The surface covered here is one face of a Ricin B lectin domain-containing protein from Rhizoctonia solani, or possibly one domain of it. Proteins of this family often bind sugars. Part of the face is greasy: M19 and V32 on strands, M21 and I29 on loops. Beside it lies a basic stretch with R147, K152 and R156, interrupted by H149 and Y154. Both the structures and the rankings below are computer predictions; nothing here has been measured.

Target sequence: MGIEPGLYNINNGNNNYAMMMYANNAENIPIVCVPNPNGQTQFTVEESGKGTNRYIIKSDVFKYNVGAAPDNLQKQDYPFTSLEEFEWSIEPAGTDLYKIHIPNMDAYWFLPDGPSETRILIQGAQGRPAEIWKMVKVDTKKSKSYRTHGGKIYLR

The binder is a small protein whose two helices both lie on this face. In the starting model, helix 1 sets Y12, A15, L16 and Y19 near the greasy part, while D27 near its end pairs with the target's R156. Helix 2 brings acids, E31, E34, D35 and E46, to the basic stretch, then L49 and L52 to I29, and finally D56, Q59 and R60 to the loops around N28 and Q76.

Starting binder sequence, the first template: MSETEKEIDRLYRKALRLYYKMQEALDSSPEEDEDEVFDKYYPELERILEKLEKEDRKQREEG

Computed backbone of the complex, before any changes:
């Protein structure tokens, strides 16, 4: 059963939440994981309408998309900020657990071992626990406020 | 890890540290001062993000 469209924190194990650091006038900024959820860890997940379990992932605050470079994965092996919509496959892997990948490719979100605040990678599946993501629904009544200053957005 | 991959890793970690410093300063400031705090920290953060975008462009190798 596919994920219900909505607002989510995207979690990998203890204290790892995907975050769009900033997208003010910059694309191709890697998506990283941080220890605690915040307003920049909230992503809208919308059905793409183009296939089963196909979705667009956007930052709630910045409205930038999470994208990837399928034709350049050897060099850009990570999801990043993009002004263009990118279609992801989000497929069930247990209760509230999912695998996220580039459609029709062996190219899965994977959080490498290492220091905290690590960049998410895209790699071929190897059956690792770090390929499994918990999609934690966010109560829309608790979305963070933001301020606009000089044409830039920051969270408060 | 390639030189470019090391540089991307270094830059995003630097950006993240600066982001946390900015958030701490914002959290400890009165609401009326928050735009000024943002102006203090954001230019360097923006510079780092621009470098990240530039390193990504080098990896793509236009052509």
């Amino acid at each position: 059963m596919g994920i219900e469209p909505g607002l989510y924190n995207i979690n990998n194990g203890n204290n790892n939440y995907a975050m769009m650091m900033y997208a003010n006038n910059a694309e191709n900024i890697p998506i990283v994981c941080v220890p605690n959820p915040n307003g920049q860890t909230q992503f809208t997940v919308e059905e793409s309408g183009k296939g089963t379990n196909r979705y667009i992932i956007k930052s709630d605050v910045f409205k930038y998309n999470v994208g990837a470079a399928p034709d350049n994965l050897q060099k850009q092996d990570y999801p990043f900020t993009s002004l263009e919509e990118f279609e992801w496959s989000i497929e069930p892997a247990g209760t509230d657990l999912y695998k996220i990948h580039i459609p029709n490719m062996d190219a899965y979100w994977f959080l490498p071992d290492g220091p905290s605040e690590t960049r998410i990678l895209i790699q071929g599946a190897q059956g690792r626990p770090a390929e499994i993501w918990k999609m934690v629904k966010v109560d829309t009544k608790k979305s963070k406020s933001y301020r606009t200053h000089g044409g830039k957005i920051y969270l408060r | 890890m390639s030189e470019t991959e090391k540089e991307i890793d270094r830059l995003y970690r630097k950006a993240l540290r600066l982001y946390y410093k900015m958030q701490e300063a914002l959290d400890s400031s009165p609401e009326e001062d928050e735009d000024e705090v943002f102006d203090k920290y954001y230019p360097e953060l923006e510079r780092i993000l621009e470098k990240l975008e530039k390193e990504d462009r080098k990896q793509r190798e236009e052509g």

Each design below mutates the current template, which is replaced only when a design is predicted to bind better.

### Design 1: position 16

This design carries L to N at position 16, in the middle of helix 1. Benchmarked against the template, the variant is predicted to rank lower for binding, so the template stays. In the template, L16 rests against the target's E117, close to the greasy patch. The variant's modelled pose is too uncertain to show what N16 does. A likely reason is polarity: asparagine gives up leucine's greasy surface.

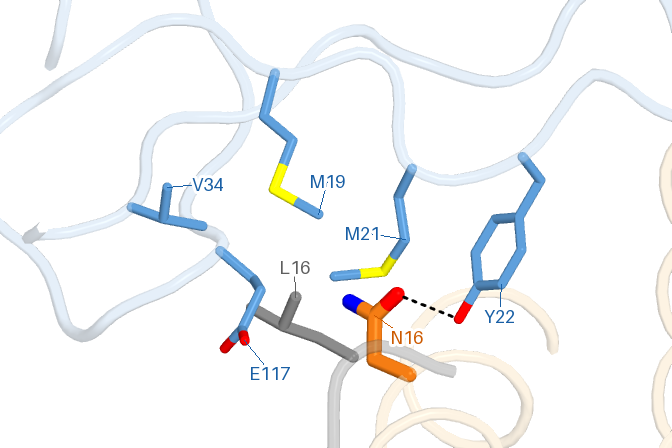
L to N at position 16, with the old side chain gray, the new one orange and the target's M19, M21, Y22, V34 and E117 blue. Here and below, any dashes link polar atoms that lie close in one sampled model; a bond that most other predictions lack is treated as absent in the text.

### Design 2: positions 9, 35, 49 and 61

Four mutations come together: D to E at position 9, D to Q at 35, L to A at 49 and E to G at 61. The set is worth a look, because it is predicted to impair binding badly; the template is kept. D35, on helix 2, has the most to lose: it forms a salt bridge with R147, hydrogen bonds with H149 and Y154. L49 covers I29, while D9 and E61 have little contact. The new pose can't be read reliably. Lost charge at 35 and lost bulk at 49 may both matter, but the set can't separate them.

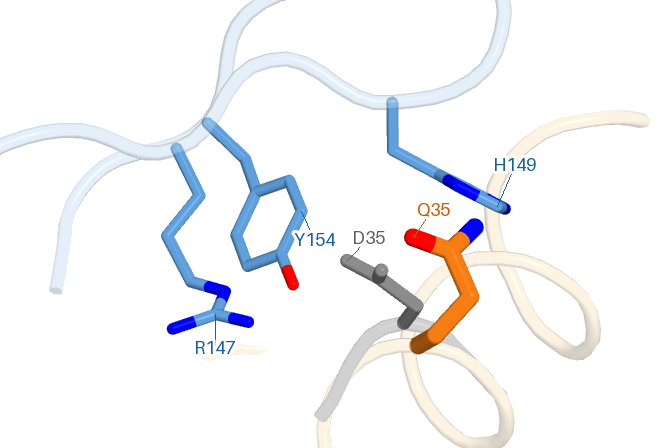
D to Q at position 35, laid onto the earlier design's pose, near the target's R147, H149 and Y154.

### Design 3: position 27

Here the mutation is D to P at position 27, near the end of helix 1. The change is predicted to hurt binding, and the template is unchanged. D27 makes a salt bridge with the target's R156. No dependable pose shows where P27 goes, but proline has no charge to offer an arginine, which probably explains at least part of the loss.

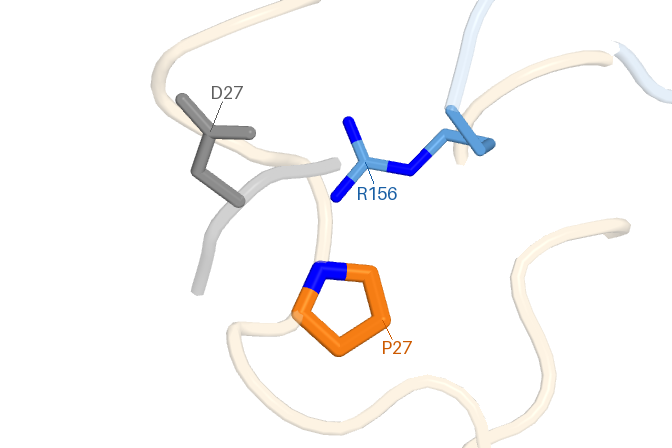
D to P at position 27, laid onto the earlier design's pose, near the target's R156.

### Design 4: positions 12, 38, 59 and 60

This design combines Y to W at position 12, F to L at 38, Q to L at 59 and R to Q at 60. On this prediction, the combination would make binding weaker, and the template stays. Y12, on helix 1, touches V32. On helix 2, F38 covers K152 and Y154, Q59 lies along K75, and R60 lies along Q76. The variant's contacts are too uncertain to interpret, so the loss can't be assigned to any one of the four.

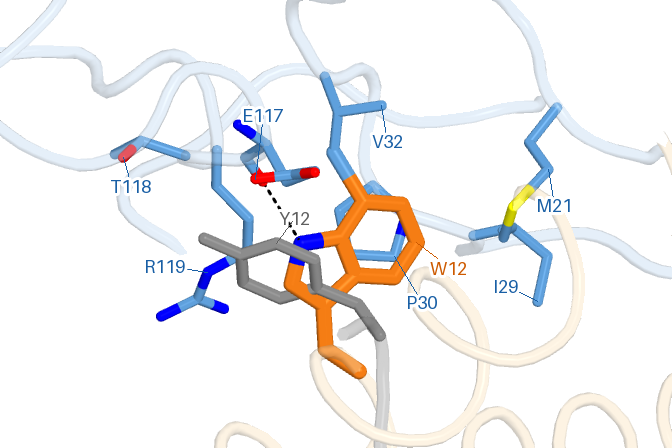
Y to W at position 12, near the target's M21, I29, P30, V32, E117, T118 and R119.

### Design 5: position 42

The mutation is Y to R at position 42, midway along helix 2. Benchmarked against the template, the variant is predicted to rank lower for binding and is not carried forward. Y42 lies against the target's K152. The model doesn't settle on a clear place for R42, but charge offers a likely reason: arginine brings a second positive group towards a lysine.

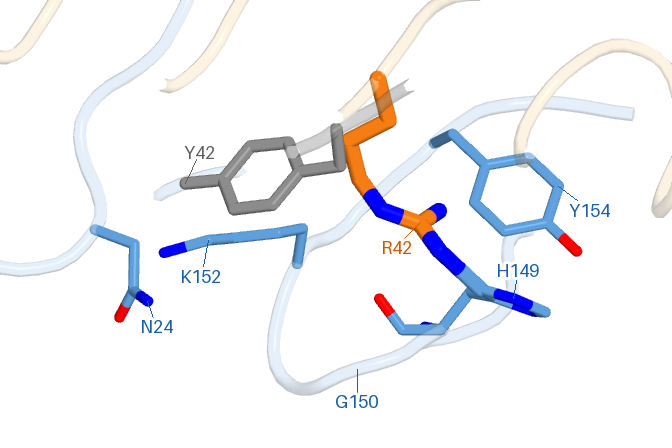
Y to R at position 42, near the target's N24, H149, G150, K152 and Y154.

### Design 6: position 56

The mutation is D to S at position 56, towards the end of helix 2. It is worth a look, because it is predicted to improve binding by a large margin, and this design becomes the template. D56 touches N28 and hydrogen-bonds with Q76 and Y78. S56 gives up Q76, keeps N28 and Y78, and its side chain gains a hydrogen bond to the backbone of N28. Nearby, L49 reaches A23, L52 reaches P30 and E53 reaches A26, while Y20 loses its hydrogen bond to E117. Serine's small, neutral side chain may simply fit this loop better, though these contacts alone don't explain so large a gain.

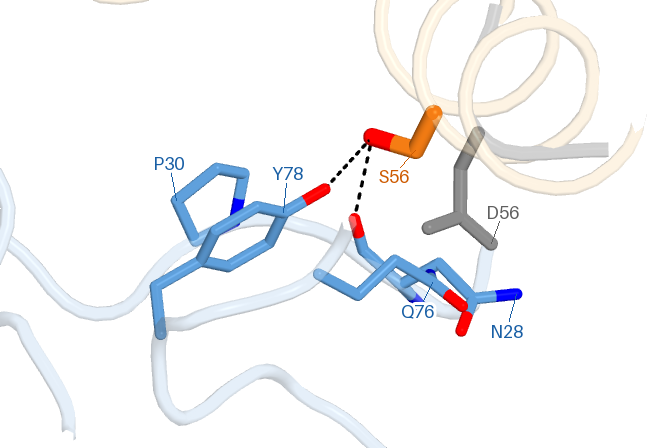
D to S at position 56, near the target's N28, P30, Q76 and Y78.

### Design 7: positions 19, 35, 39 and 46

Four mutations arrive together: Y to V at position 19, D to R at 35, D to K at 39 and E to K at 46. The change is predicted to hurt binding severely, so the template keeps its S56 and gains nothing new. On helix 1, Y19 covers M19 and Q40 and hydrogen-bonds with Q40. On helix 2, D35 and D39 both hydrogen-bond with H149, and E46 pairs with K152. The new pose is unclear. Three acids become bases beside a basic stretch, so charge repulsion is a reasonable suspect, but Y to V can't be ruled out.

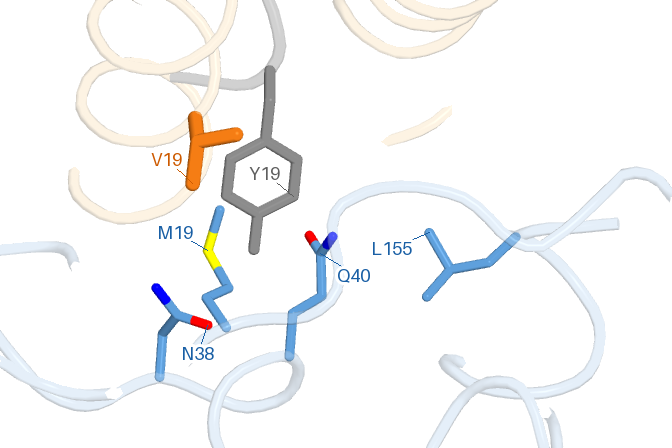
Y to V at position 19, near the target's M19, N38, Q40 and L155.

### Design 8: positions 13, 16, 19 and 49

This set is R to Y at position 13, L to E at 16, Y to K at 19 and L to F at 49. On this prediction, it would make binding much weaker, and the template stands. L16 now nestles among M19, M21, V34 and E117, and L49 among M21, A23 and I29. R13 hydrogen-bonds to the backbone of E117, and Y19 works with M19 and Q40. The variant offers no trustworthy contacts. Glutamate at 16 would put a negative charge next to greasy residues and E117, a plausible contributor that this set can't isolate.

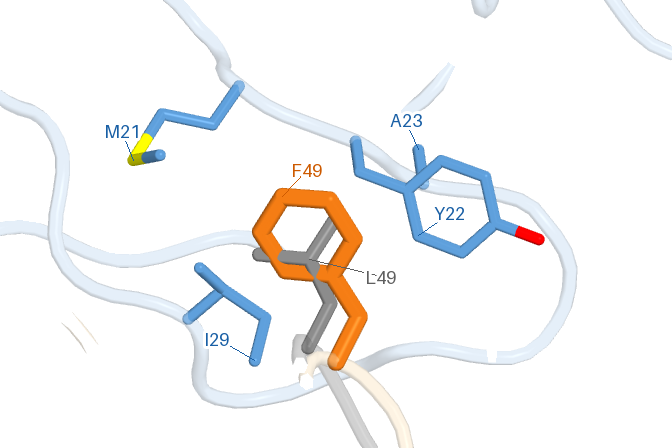
L to F at position 49, near the target's M21, Y22, A23 and I29.

### Design 9: positions 16, 17, 38 and 60

The mutations are L to M at position 16, R to Y at 17, F to L at 38 and R to S at 60. Benchmarked against the template, the variant is predicted to rank far lower for binding and is set aside. M16 keeps M21 and gains V32 but loses M19, V34 and E117. R17 had a salt bridge with E117; Y17 holds no steady contact. L38 keeps H149 and Y154 without K152, and S60 loses R60's hydrogen bond to Q76. Q23 gains a hydrogen bond to the backbone of L155, but contacts from R13, L26 and E31 disappear. The losses fit the ranking without showing which mutation drives it.

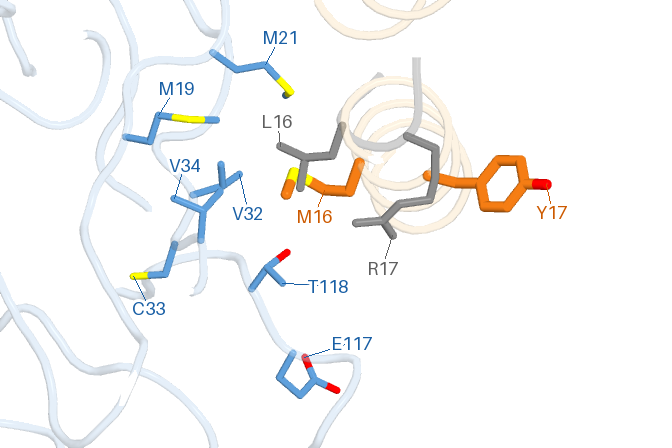
L to M at position 16 and R to Y at position 17, near the target's M19, M21, V32, C33, V34, E117 and T118.

### Design 10: position 49

The mutation is L to Y at position 49, on the greasy side of helix 2. It is worth a look, because it isn't predicted to move binding noticeably; the template remains. L49 covers M21, A23 and I29. Y49 keeps the first two and swaps I29 for Y22. E46 loses its salt bridge with K152 and L52 loses P30. Tyrosine is large and partly greasy, which may let it stand in for leucine here.

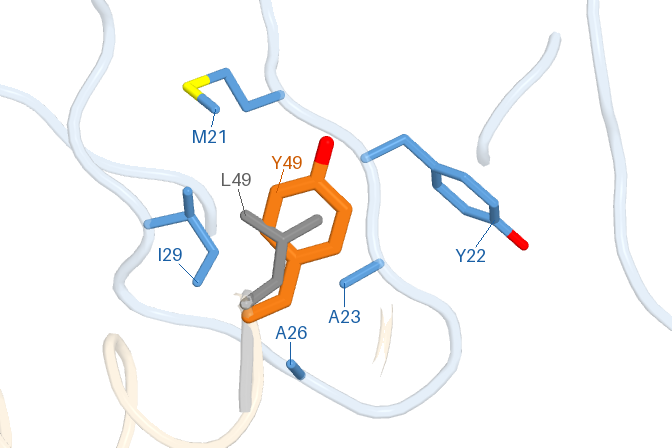
L to Y at position 49, near the target's M21, Y22, A23, A26 and I29.

### Design 11: position 59

The mutation is Q to L at position 59, near the end of helix 2. The change is predicted to help binding, and this design becomes the template. The side chain of Q59 hydrogen-bonds to the backbone of K75 and to Y78. L59 gives up both bonds but lies against K75 and Y78, and R60 gains contact with N72. Perhaps a greasy side chain suits the ring of Y78 better than a polar one.

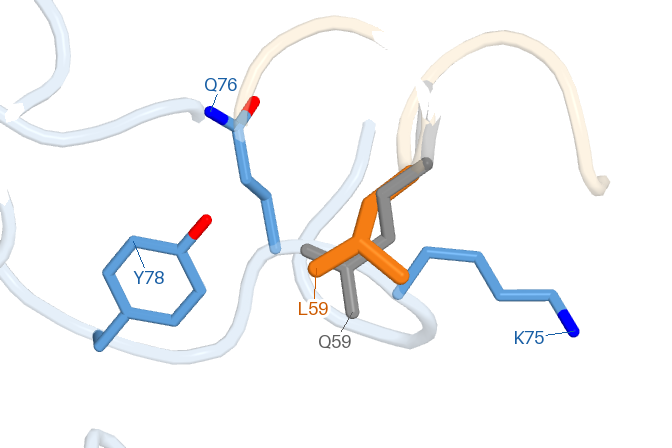
Q to L at position 59, near the target's K75, Q76 and Y78.

### Design 12: position 46

The mutation is E to Y at position 46, in the middle of helix 2. On this prediction, it would make binding weaker, so the template stays. E46 forms a salt bridge with the target's K152, whereas Y46 turns to N25. E34 gains contact with Y154, but Y42 loses a hydrogen bond to the backbone of N24, and R60 loses its contacts with N72 and Q76. The likely cost is charge: tyrosine can't replace glutamate's pairing with lysine.

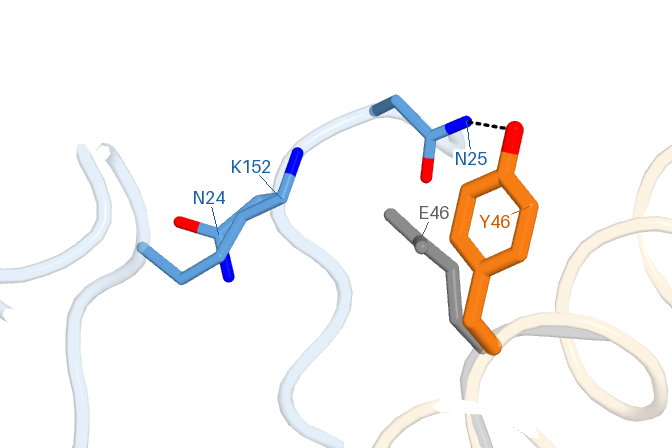
E to Y at position 46, near the target's N24, N25 and K152.

### Design 13: positions 9, 16, 19 and 34

This design joins D to E at position 9, L to F at 16, Y to F at 19 and E to K at 34. Benchmarked against the template, the variant is predicted to rank lower for binding, and the template is kept. E9 preserves D9's salt bridge with R119, and F19 preserves Y19's contacts with M19, M21 and Q40. F16 trades V34 for I29 and V32. The clearest loss is at 34, where glutamate's salt bridges with R147 and R156 vanish. Lysine's positive charge near two arginines is a plausible cause, though not an isolated one.

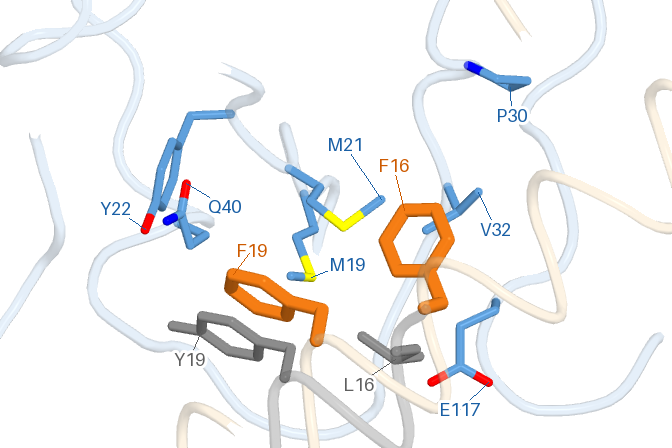
L to F at position 16 and Y to F at position 19, near the target's M19, M21, Y22, P30, V32, Q40 and E117.

### Design 14: positions 8, 12, 38 and 53

Four mutations come together: I to V at position 8, Y to L at 12, F to L at 38 and E to S at 53. The set is worth a look, because it is predicted to improve binding, and all four enter the template. V8 has as little contact as I8. L12 keeps V32 and gains R119 but leaves M21, I29 and P30. L38 swaps K152 for H149 and keeps Y154. S53 retains the side-chain hydrogen bond to the backbone of E27 while removing a negative charge close to that glutamate. That relief may help, but the set can't confirm it, and salt bridging by E31 is lost.

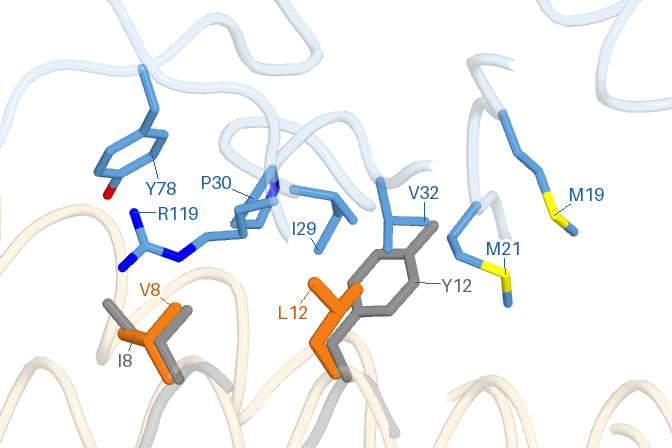
Y to L at position 12 and I to V at position 8, near the target's M19, M21, I29, P30, V32, Y78 and R119.

### Design 15: position 63

The mutation is G to N at position 63, the binder's last residue, in a loop. The change is predicted to be neutral for binding, and the template is unchanged. G63 only grazes Q74. N63 touches K75 and hydrogen-bonds to it through its own backbone, while E46 gains a hydrogen bond to N24. Why these additions bring no predicted gain isn't clear from the contacts.

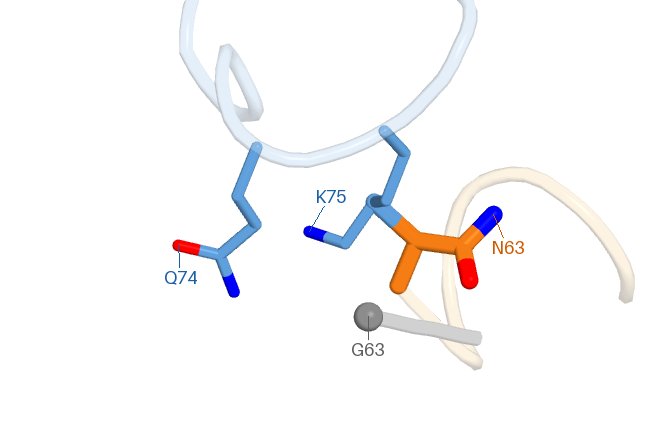
G to N at position 63, near the target's Q74 and K75.

### Design 16: position 20

The mutation is Y to F at position 20, on helix 1. On this prediction, it would make binding no different, so the template stays. Y20 has only light contact with V34, P35 and E117; F20 settles against V34. Elsewhere R17 pairs with E117 and E31 with R147, while D35 loses its bridge to R147. Tyrosine's hydroxyl was doing little here, so its removal probably costs little.

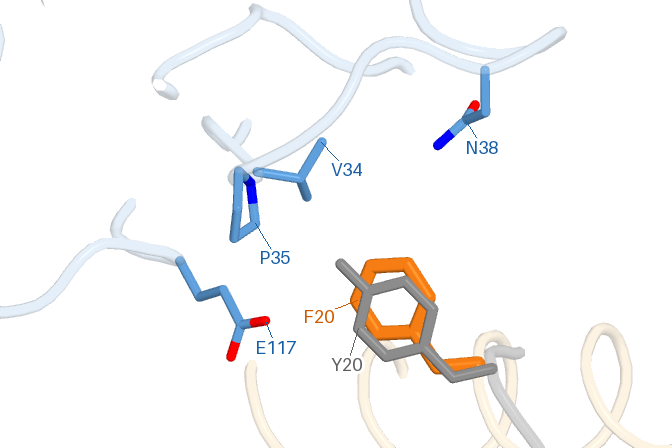
Y to F at position 20, near the target's V34, P35, N38 and E117.

### Design 17: position 42

The mutation is Y to M at position 42, midway along helix 2. Benchmarked against the template, the variant is predicted to rank equally for binding, and the template is retained. Y42 touches K152, and its side chain hydrogen-bonds to the backbone of I153. M42 gives up both and leans on Y22, while D39 loses some contact with H149. Methionine is greasy and uncharged, so it may offset the loss without repelling K152.

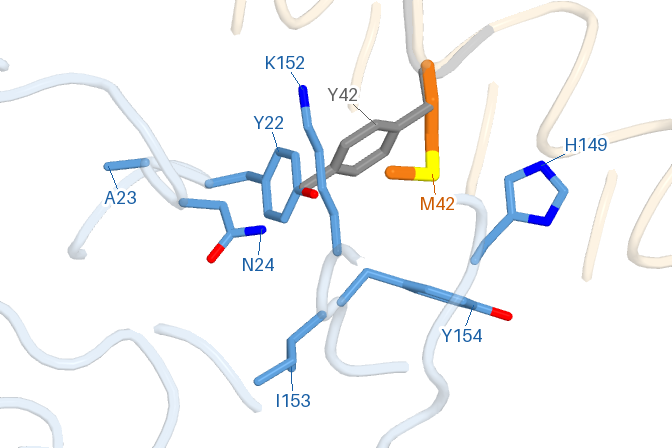
Y to M at position 42, near the target's Y22, A23, N24, H149, K152, I153 and Y154.

### The final template

The overall best is the template set by design 14. It differs from the start by I8V, Y12L, F38L, E53S, D56S and Q59L, and is predicted to bind far better than the start.

Final binder sequence: MSETEKEVDRLLRKALRLYYKMQEALDSSPEEDEDEVLDKYYPELERILEKLSKESRKLREEG

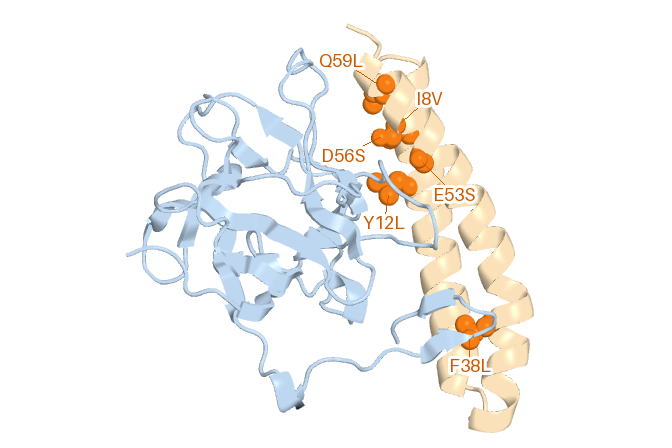
The whole final complex, with the target pale blue, the binder pale orange and the side chains that differ from the start shown as orange spheres.

### What this target wants from a binder

The predictions favor a greasy core. Leucine at 16 sits among M19, M21, V32, V34 and E117, and no replacement tried there ranks as well, though only asparagine was tested alone. At 49, leucine and tyrosine rank alike; alanine and phenylalanine appear only in sets that fare much worse. Position 12 accepts leucine within a successful set.

Around that core, the predictions favor acids facing the basic stretch: D27 for R156, E34 for R147 and R156, D35 for R147 and H149, D39 for H149 and E46 for K152. The single mutations at 27 and 46 support this directly; at 34, 35 and 39 the evidence comes from mixed sets. Position 42 tolerates tyrosine or methionine, but arginine there is predicted to weaken binding.

At the far end of helix 2, the predictions favor a small, neutral serine at 56 beside N28 and Y78, and leucine at 59 against Y78. Serine at 53, near E27, looks promising but is untested alone, and leucine at 38 appears in both better and worse sets. What to avoid, on this evidence, is a polar residue at 16, positive charge facing R147, K152 and R156, and the loss of the acids that pair with them.